# Substitutions in a minibinder against a Burkholderiales peptidase S9 protein

The target is a peptidase S9 prolyl oligopeptidase catalytic domain-containing protein from Burkholderiales.

Target sequence: MLLVHGGPWVRGNHWAWQAEPQFYASRGYLVLEVDFRGSAGYGSRHLRAGDKQWGLKMQDDLDDALAWAVKEGLADPRRVCIVGASYGGYAALMGLSRGNVACAVASLGPTDLAKLTSRHWSDVDEESLNFSLPRRLGDPVADAALLAANSPLRLVDKLQAPLLLAYGERDQRVPLAHGTELRDALTAAGRPPEWVVYPGEGHGFYKWEHRRDHWQRIEAFLAQHLAPKN

Starting binder sequence: GDPELELVIVVRIWFRNPRNPRLVILFTFELRRNGYITESSAEVFGDPTPADRANALADLRRLVRRRNARTRRERAQ

Predicted starting complex, target first:
């Protein structure tokens, strides 16, 4: 499986994420993690190399690491699921749209990048909205076409393989509309995703029963879609 | 040189130890854009013996040698 960290402008191995990949590995999955360009902790050149590269070079780094694992005989390209939360959920959708993975799990993932640059659609602070996001993600006016082209909501025809979507009902960073709009578009195209919304949750699942349900759904999804075919 | 040619991708691979399924192995690599692995490490989790660590390190060294030998062949073409 390809496990993509959130942020994205954070260090991929700094948080409690070591428990998550260890857990998947103990279940018999090979877990690939990548500190793609734009991840922190590798110097300012690596960090700034991710400027305006959502769905582009940041995604290419994930594809390159996966291609390397396939070439080394570590991964079967027909049995890879891309999994992530927040930015990692976005990257899971973009990986699915590129057609080089068998399935995806996207949790809390933005599907319409323009919503991230809007005070109406996101709880980002004024400094991020006016200075950081226009440089790091894209300017909402000058880069409008870039943001649209790299939004999963605009790529529904490329989302053909199995997908699990999970959102928090009260998420103010990545509002539920990101999820419901994509779910509805996929359903209209005859490809409804597996779908869950956790009541009262924001941009993170904090109640233990929601975290357990989320994990149980992921494990069942992986078992179903990565099982060997006889 | 080319800024993208200087970029390194840090790749982490977690997997269950095939010799002892109670153990989890972590390989960490610095994969250069020119195709070489320049730094690597192996860690073993779940109360490993010295033999478990030595075996993981030997597996890592073999993988690094194989990858770098392949890169040398491709660049020579």
């Amino acid at each position: 499986m390809l496990l993509v960290h959130g942020g994205p402008w954070v260090r991929g191995n700094h948080w409690a994420w070591q428990a998550e990949p260890q857990f998947y590995a103990s279940r018999g999955y090979l877990v690939l993690e990548v500190d793609f360009r734009g991840s922190a902790g590798y110097g300012s050149r690596h960090l700034r190399a991710g400027d305006k590269q959502w769905g582009l070079k940041m995604q290419d780094d994930l594809d390159d690491a996966l291609a390397w694992a396939v070439k080394e005989g570590l991964a079967d390209p027909r049995r890879v699921c891309i999994v992530g939360a927040s930015y990692g959920g976005y990257a899971a959708l973009m990986g699915l749209s590129r057609g080089n993975v068998a399935c995806a799990v996207a949790s809390l993932g933005p599907t319409d990048l323009a919503k991230l640059t809007s005070r109406h659609w996101s709880d980002v602070d004024e400094e991020s909205l006016n200075f950081s996001l226009p440089r790091r993600l894209g300017d909402p006016v000058a880069d409008a076409a870039l943001l649209a082209a790299n939004s999963p909501l605009r790529l529904v025809d490329k989302l053909q393989a199995p997908l699990l979507l999970a959102y928090g009902e009260r998420d103010q960073r990545v509002p539920l509309a990101h999820g419901t709009e994509l779910r509805d578009a996929l359903t209209a195209a005859g490809r409804p995703p597996e779908w869950v919304v956790y009541p009262g949750e924001g941009h993170g699942f904090y109640k233990w029963e929601h975290r357990r349900d989320h994990w149980q759904r992921i494990e069942a999804f992986l078992a179903q879609h990565l099982a060997p075919k006889n | 040189g080319d800024p993208e040619l200087e970029l390194v991708i840090v790749v982490r691979i977690w997997f269950r130890n095939p010799r002892n399924p109670r153990l989890v192995i972590l390989f960490t690599f610095e994969l250069r854009r020119n195709g070489y692995i320049t730094e690597s490490s192996a860690e073993v989790f779940g109360d490993p013996t010295p033999a478990d660590r030595a075996n993981a390190l030997a597996d890592l060294r073999r993988l690094v040698r194989r990858r770098n030998a392949r890169t040398r062949r491709e660049r020579a073409q």

All structures and binding outcomes here are computed predictions, and none has been measured.

## 1. L63W/R67N

If L63W/R67N is made, the binder is predicted to bind the target about equally well. Both positions lie on the binder's helix, against target W68. The larger W63 also reaches target L74. N67 hydrogen-bonds to W68 and removes a positive charge from beside target K71. These plausible contacts bring no net gain, so the starting sequence remains the working design.

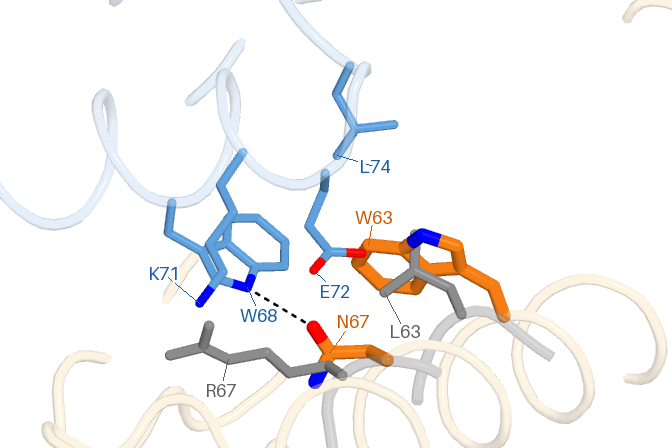
L63W/R67N, with old side chains in gray, new ones in orange, and target W68, K71, E72 and L74 in blue. Here and below, any dashes link polar atoms that lie close in one sampled model; a bond that most other predictions lack is treated as absent in the text.

## 2. R67K/E74K

The predicted verdict on R67K/E74K is essentially unchanged binding. On the helix, K67 still touches target W68 but leaves E72, while E74K turns a salt bridge with target K71 into a pairing of like charges. New contacts elsewhere, including binder I13 with target L32, may compensate. Neither substitution is kept.

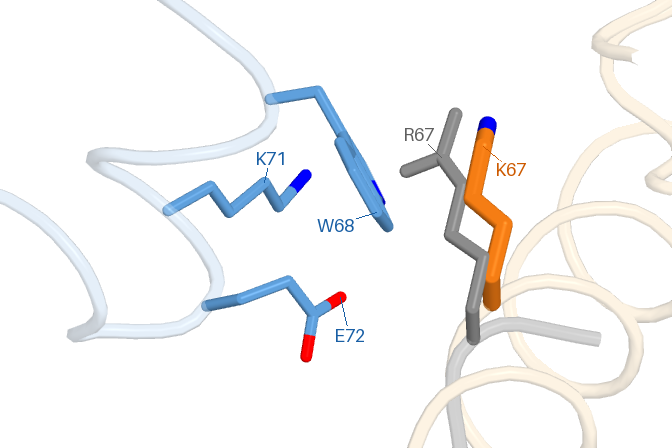
R67K beside target W68, K71 and E72.

## 3. E6Q/L7K

Binding-wise, the E6Q/L7K candidate is modelled as about the same. In this binder loop, E6 only grazes target R45, and Q6 finds no lasting partner. L7 rests on target H46, whereas K7 lies against target R37 despite their shared positive charge. The loop appears tolerant, and the working design stays as it is.

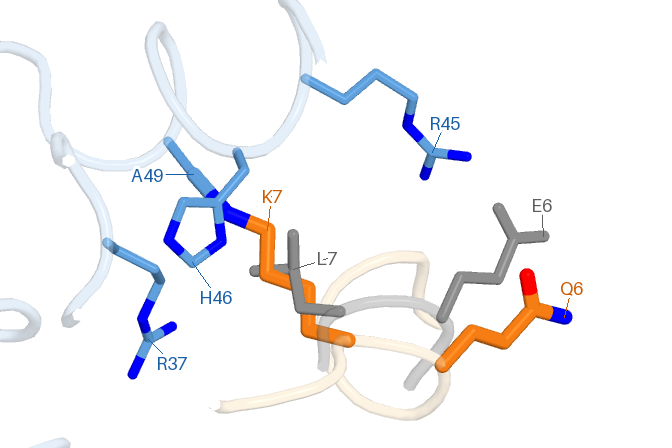
E6Q/L7K with target R37, R45, H46 and A49.

## 4. R33P

With R33P, the binder is expected to bind worse. R33, in a binder loop, forms a salt bridge with target D64, although it also sits near the positive target R37. Proline makes no stable contact. The lost ion pair may matter, or proline's rigid backbone may distort the loop; binder R12 also loses its salt bridge to target E33. Arginine stays.

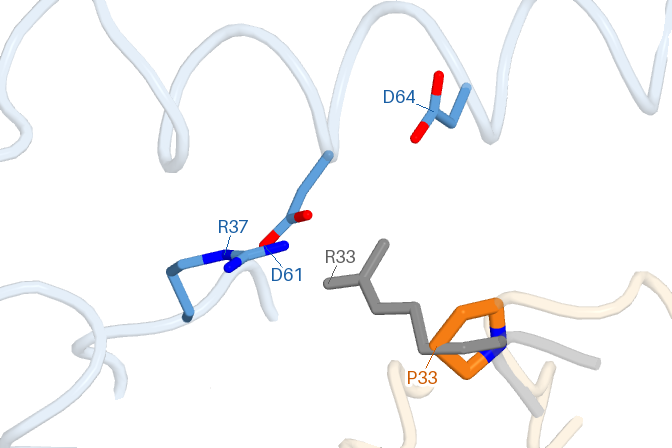
R33P near target R37, D61 and D64.

## 5. R12Y

The computed verdict on R12Y is little change in binding. On the binder's first strand, R12 forms salt bridges with target E33 and D35. Tyrosine replaces them with hydrogen bonds to target D35 and Y42 and preserves the backbone bond to E33. One set of polar contacts seems able to stand in for the other. R12 is retained.

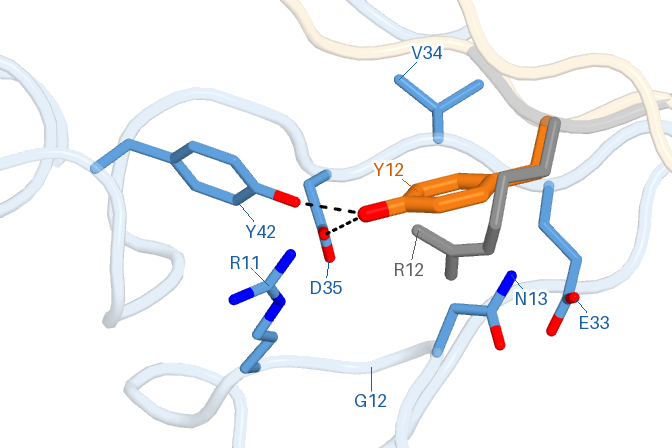
R12Y among target N13, E33, D35 and Y42.

## 6. I9M

In predicted binding, the I9M candidate is improved. I9, on the first strand, touches target D61, while methionine also reaches V34, D64 and A65. Its longer, unbranched side chain probably follows this surface better, meeting both the nonpolar residues and the carbon portions of the aspartates. I9M enters the working design.

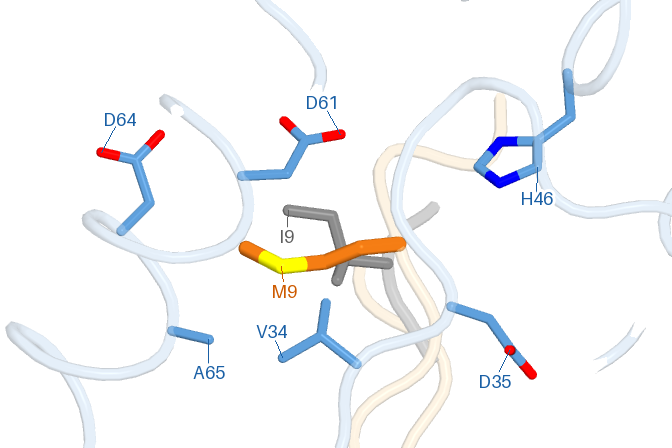
I9M with target V34, D61, D64 and A65.

## 7. L7D

If L7D is made, modelled binding stays about level. Leucine lies against target Y42 and H46, and the short, charged aspartate gives up both. Meanwhile binder R33 gains salt bridges to target D61 and D64, which may offset the loss. The substitution is not carried forward.

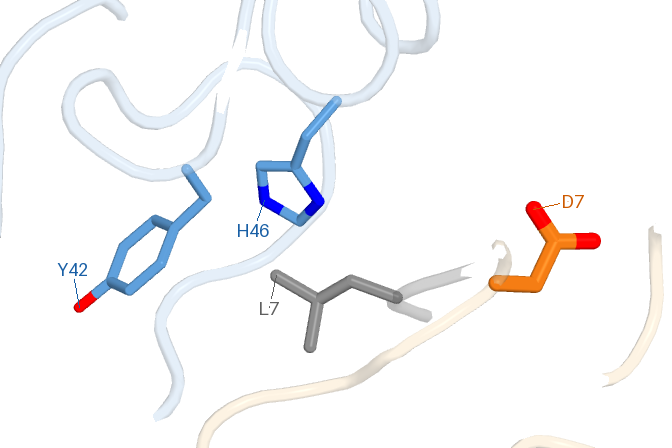
L7D near target Y42 and H46.

## 8. L7M/R67K

For L7M/R67K, the predicted verdict is roughly unchanged binding. M7 covers target Y42 and H46 as leucine does, and K67 leans on target W68 as arginine does. Each substitution preserves the character of its side chain, which fits the outcome. The working design keeps L7 and R67.

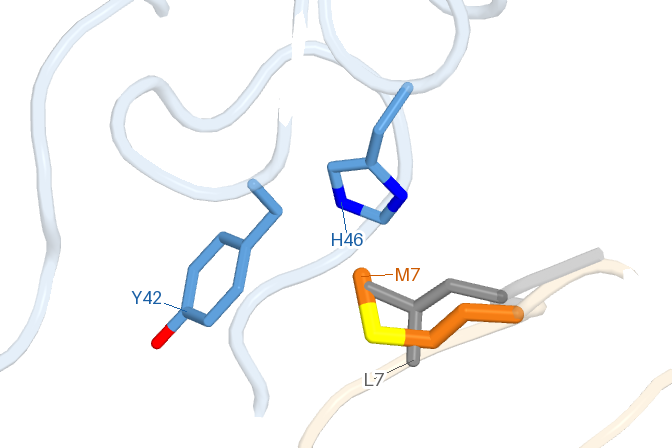
L7M beside target Y42 and H46.

## 9. R67Y

Binding-wise, the R67Y candidate is predicted to be comparable. Tyrosine maintains the helix's contact with target W68 and adds one with E72. An aromatic ring here apparently offers no advantage over arginine's long chain, and it is not adopted.

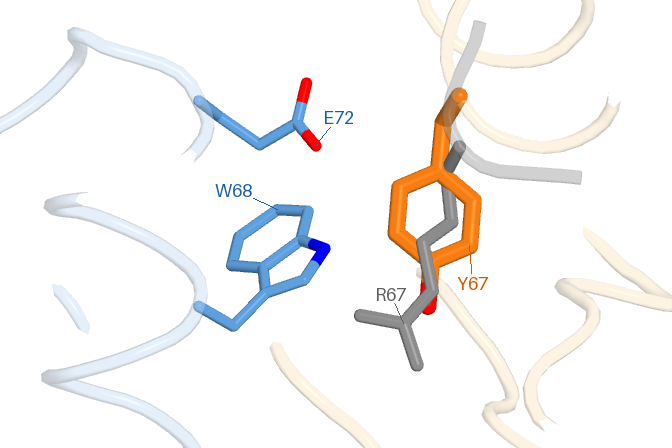
R67Y with target W68 and E72.

## 10. M9Y/V24W

If M9Y/V24W is made, the binder is predicted to bind worse. Y9 retains methionine's partners and adds a hydrogen bond to target D64. On the second strand, W24 leaves valine's place against target A25 and S26 and meets Q22 instead. Binder R12 also loses its salt bridge to target E33. The added bulk may shift how the sheet sits, but neither substitution can be blamed alone. Both are dropped.

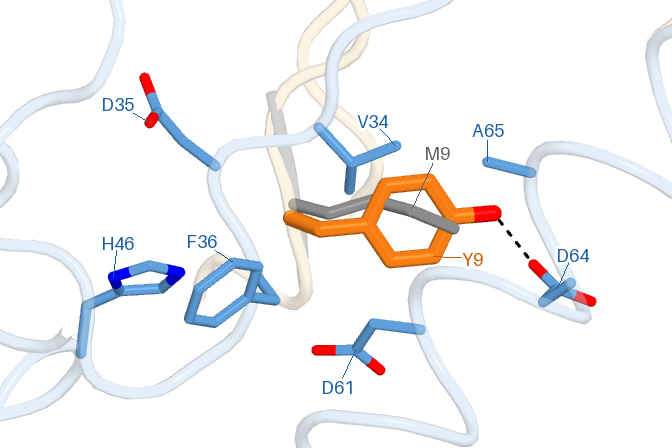
M9Y among target V34, D61, D64 and A65.

## 11. R67S

The computed verdict on R67S is improved binding. Where arginine simply rests on target W68, serine hydrogen-bonds to both W68 and E72. Nearby, binder L63 reaches target L74, and binder R66 bonds to the backbone of E72. A very small polar residue may let the helix settle more snugly. Asparagine also bonds to W68 in candidate 1, alongside L63W, without a gain, so that bond alone may not suffice. R67S joins I9M in the working design.

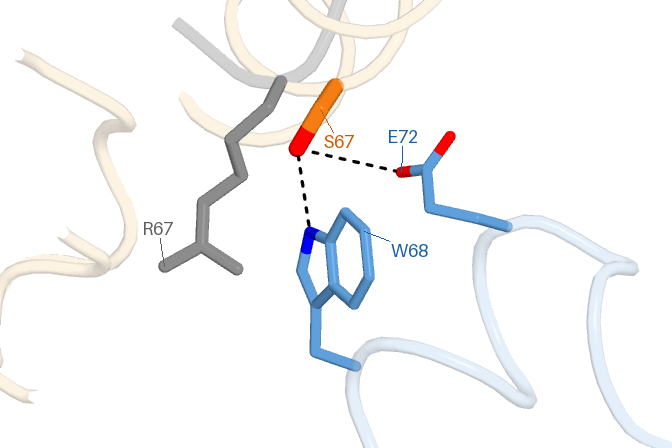
R67S beside target W68 and E72.

## 12. L7W/F15R

In modelled binding, the L7W/F15R candidate is about unchanged. L7 now touches target A49, and tryptophan extends this to R37 and H46. On the first strand, position 15 only skims target A25 and Y29 with either side chain. The broader loop contact yields no evident benefit, and the pair is set aside.

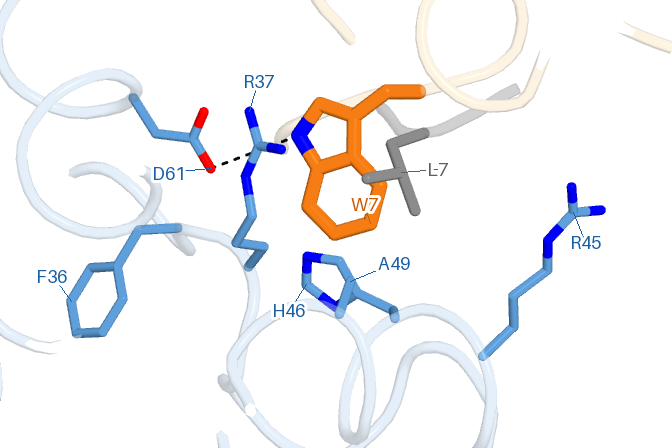
L7W with target R37, H46 and A49.

## 13. M9R

With M9R, the binder is expected to bind about equally well. Arginine preserves methionine's contacts with target V34 and D61 and adds a salt bridge to D64. Its long carbon stem may do the same job as methionine, suggesting that flexible reach matters more here than charge. M9 stays.

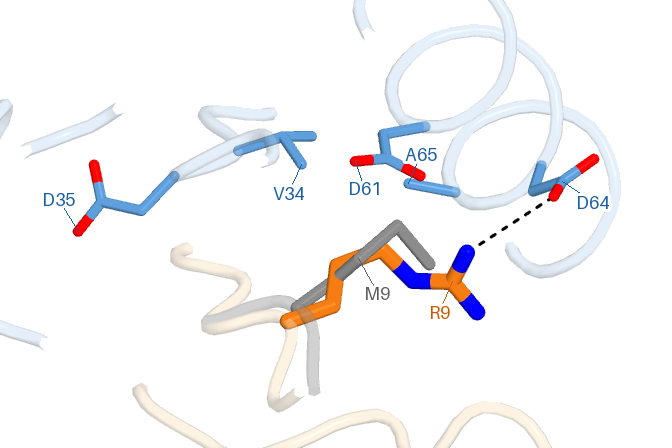
M9R near target V34, D61 and D64.

## 14. V11I

The predicted verdict on V11I is no real change in binding. V11, on the first strand, makes only glancing contact with target L32, E33 and A65. Isoleucine, larger by a carbon, sits more firmly against A65, but the difference seems too small to matter. Valine is retained.

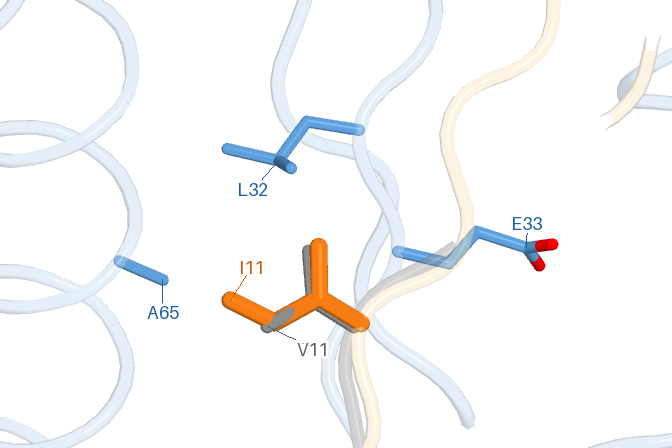
V11I with target L32, E33 and A65.

## 15. V10L

Binding-wise, the V10L candidate is computed to be much the same. Both residues make a backbone hydrogen bond to target D35 and touch Y42, and leucine also lies against D35. The main job of this position may be strand pairing, which either residue supports. The working design is unchanged.

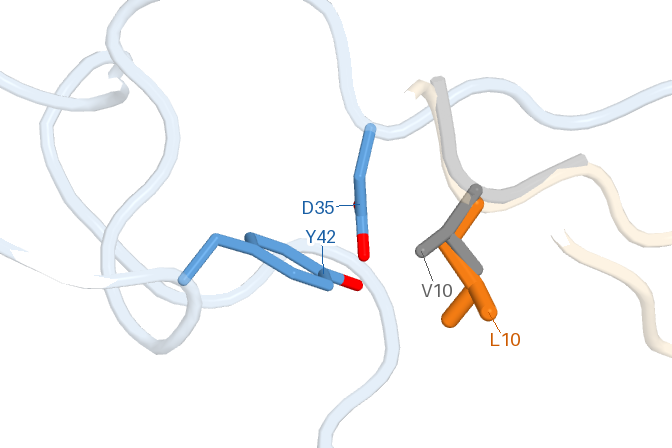
V10L beside target D35 and Y42.

## 16. F29L/L31F

If F29L/L31F is made, the binder is predicted to bind better. These side chains are neighbours on one face of the second strand, and both touch target W68 before and after the exchange. Elsewhere, binder I13 gains target L32 and binder E6 gains target R45, while binder I37 leaves W68. Moving the ring may improve the fit around the tryptophan, though the contacts do not establish this or separate the two effects. Both substitutions are carried forward.

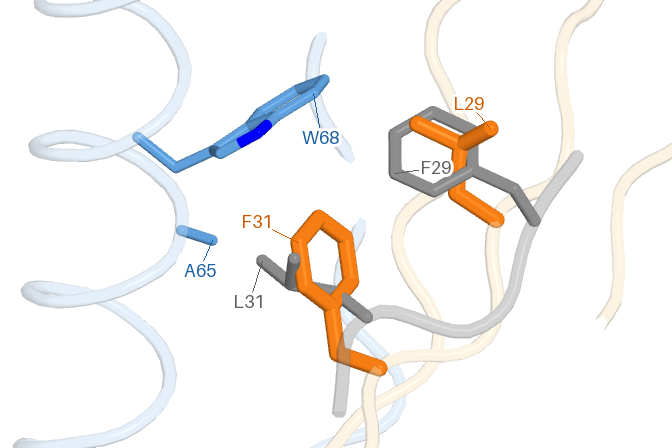
F29L/L31F with target A65 and W68.

## 17. L29A

The modelled verdict on L29A is about the same binding. Alanine loses leucine's contact with target W68, but binder I37 regains its own and may cover for the loss. L29 stays in the working design.

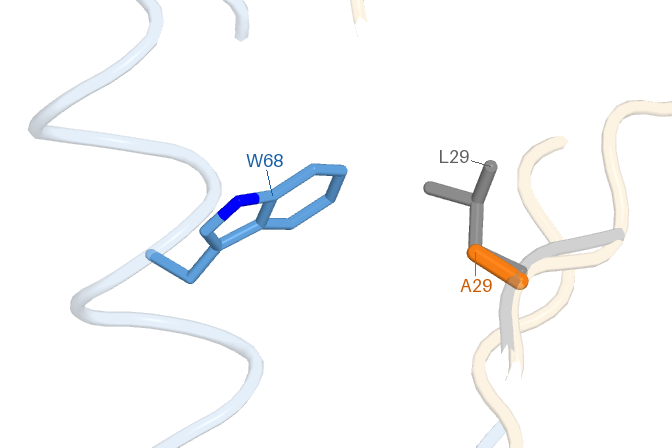
L29A near target W68.

## The best design and what the target favors

The best design carries I9M/F29L/L31F/R67S. It is predicted to bind far better than the starting sequence, and its interface is modelled with confidence.

Final binder sequence: GDPELELVMVVRIWFRNPRNPRLVILFTLEFRRNGYITESSAEVFGDPTPADRANALADLRRLVRRSNARTRRERAQ

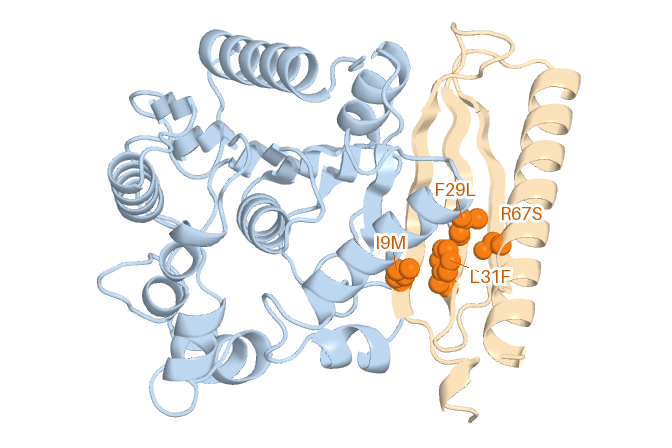
The final complex, with the target in pale blue, the binder in pale orange, and side chains that differ from the start as orange spheres.

The predictions favor a binder whose first strand pairs with the target's, through backbone hydrogen bonds from binder V10, R12 and W14 to target D35, E33 and V31, respectively. Position 10 accepts valine or leucine, and position 12 arginine or tyrosine. W14 also lies against target Q18, P21 and Q22, though no substitution tests it. Position 9 does best with a long, flexible side chain, methionine or arginine, that reaches target V34 as well as D61.

Around target W68, the predictions favor a hydrophobic cluster of binder I13, L29, F31 and L63. The ring is better placed at 31 than at 29, where even alanine is then tolerated. On the helix, a small hydrogen-bonding serine is preferred at 67, while binder R66, R70 and E74 pair with the charges of target E72 and K71.

Loop position 7 accepts varied chemistry with little predicted effect. The changes to avoid, on these predictions, are proline at binder position 33 and the combination of bulky aromatics at 9 and 24.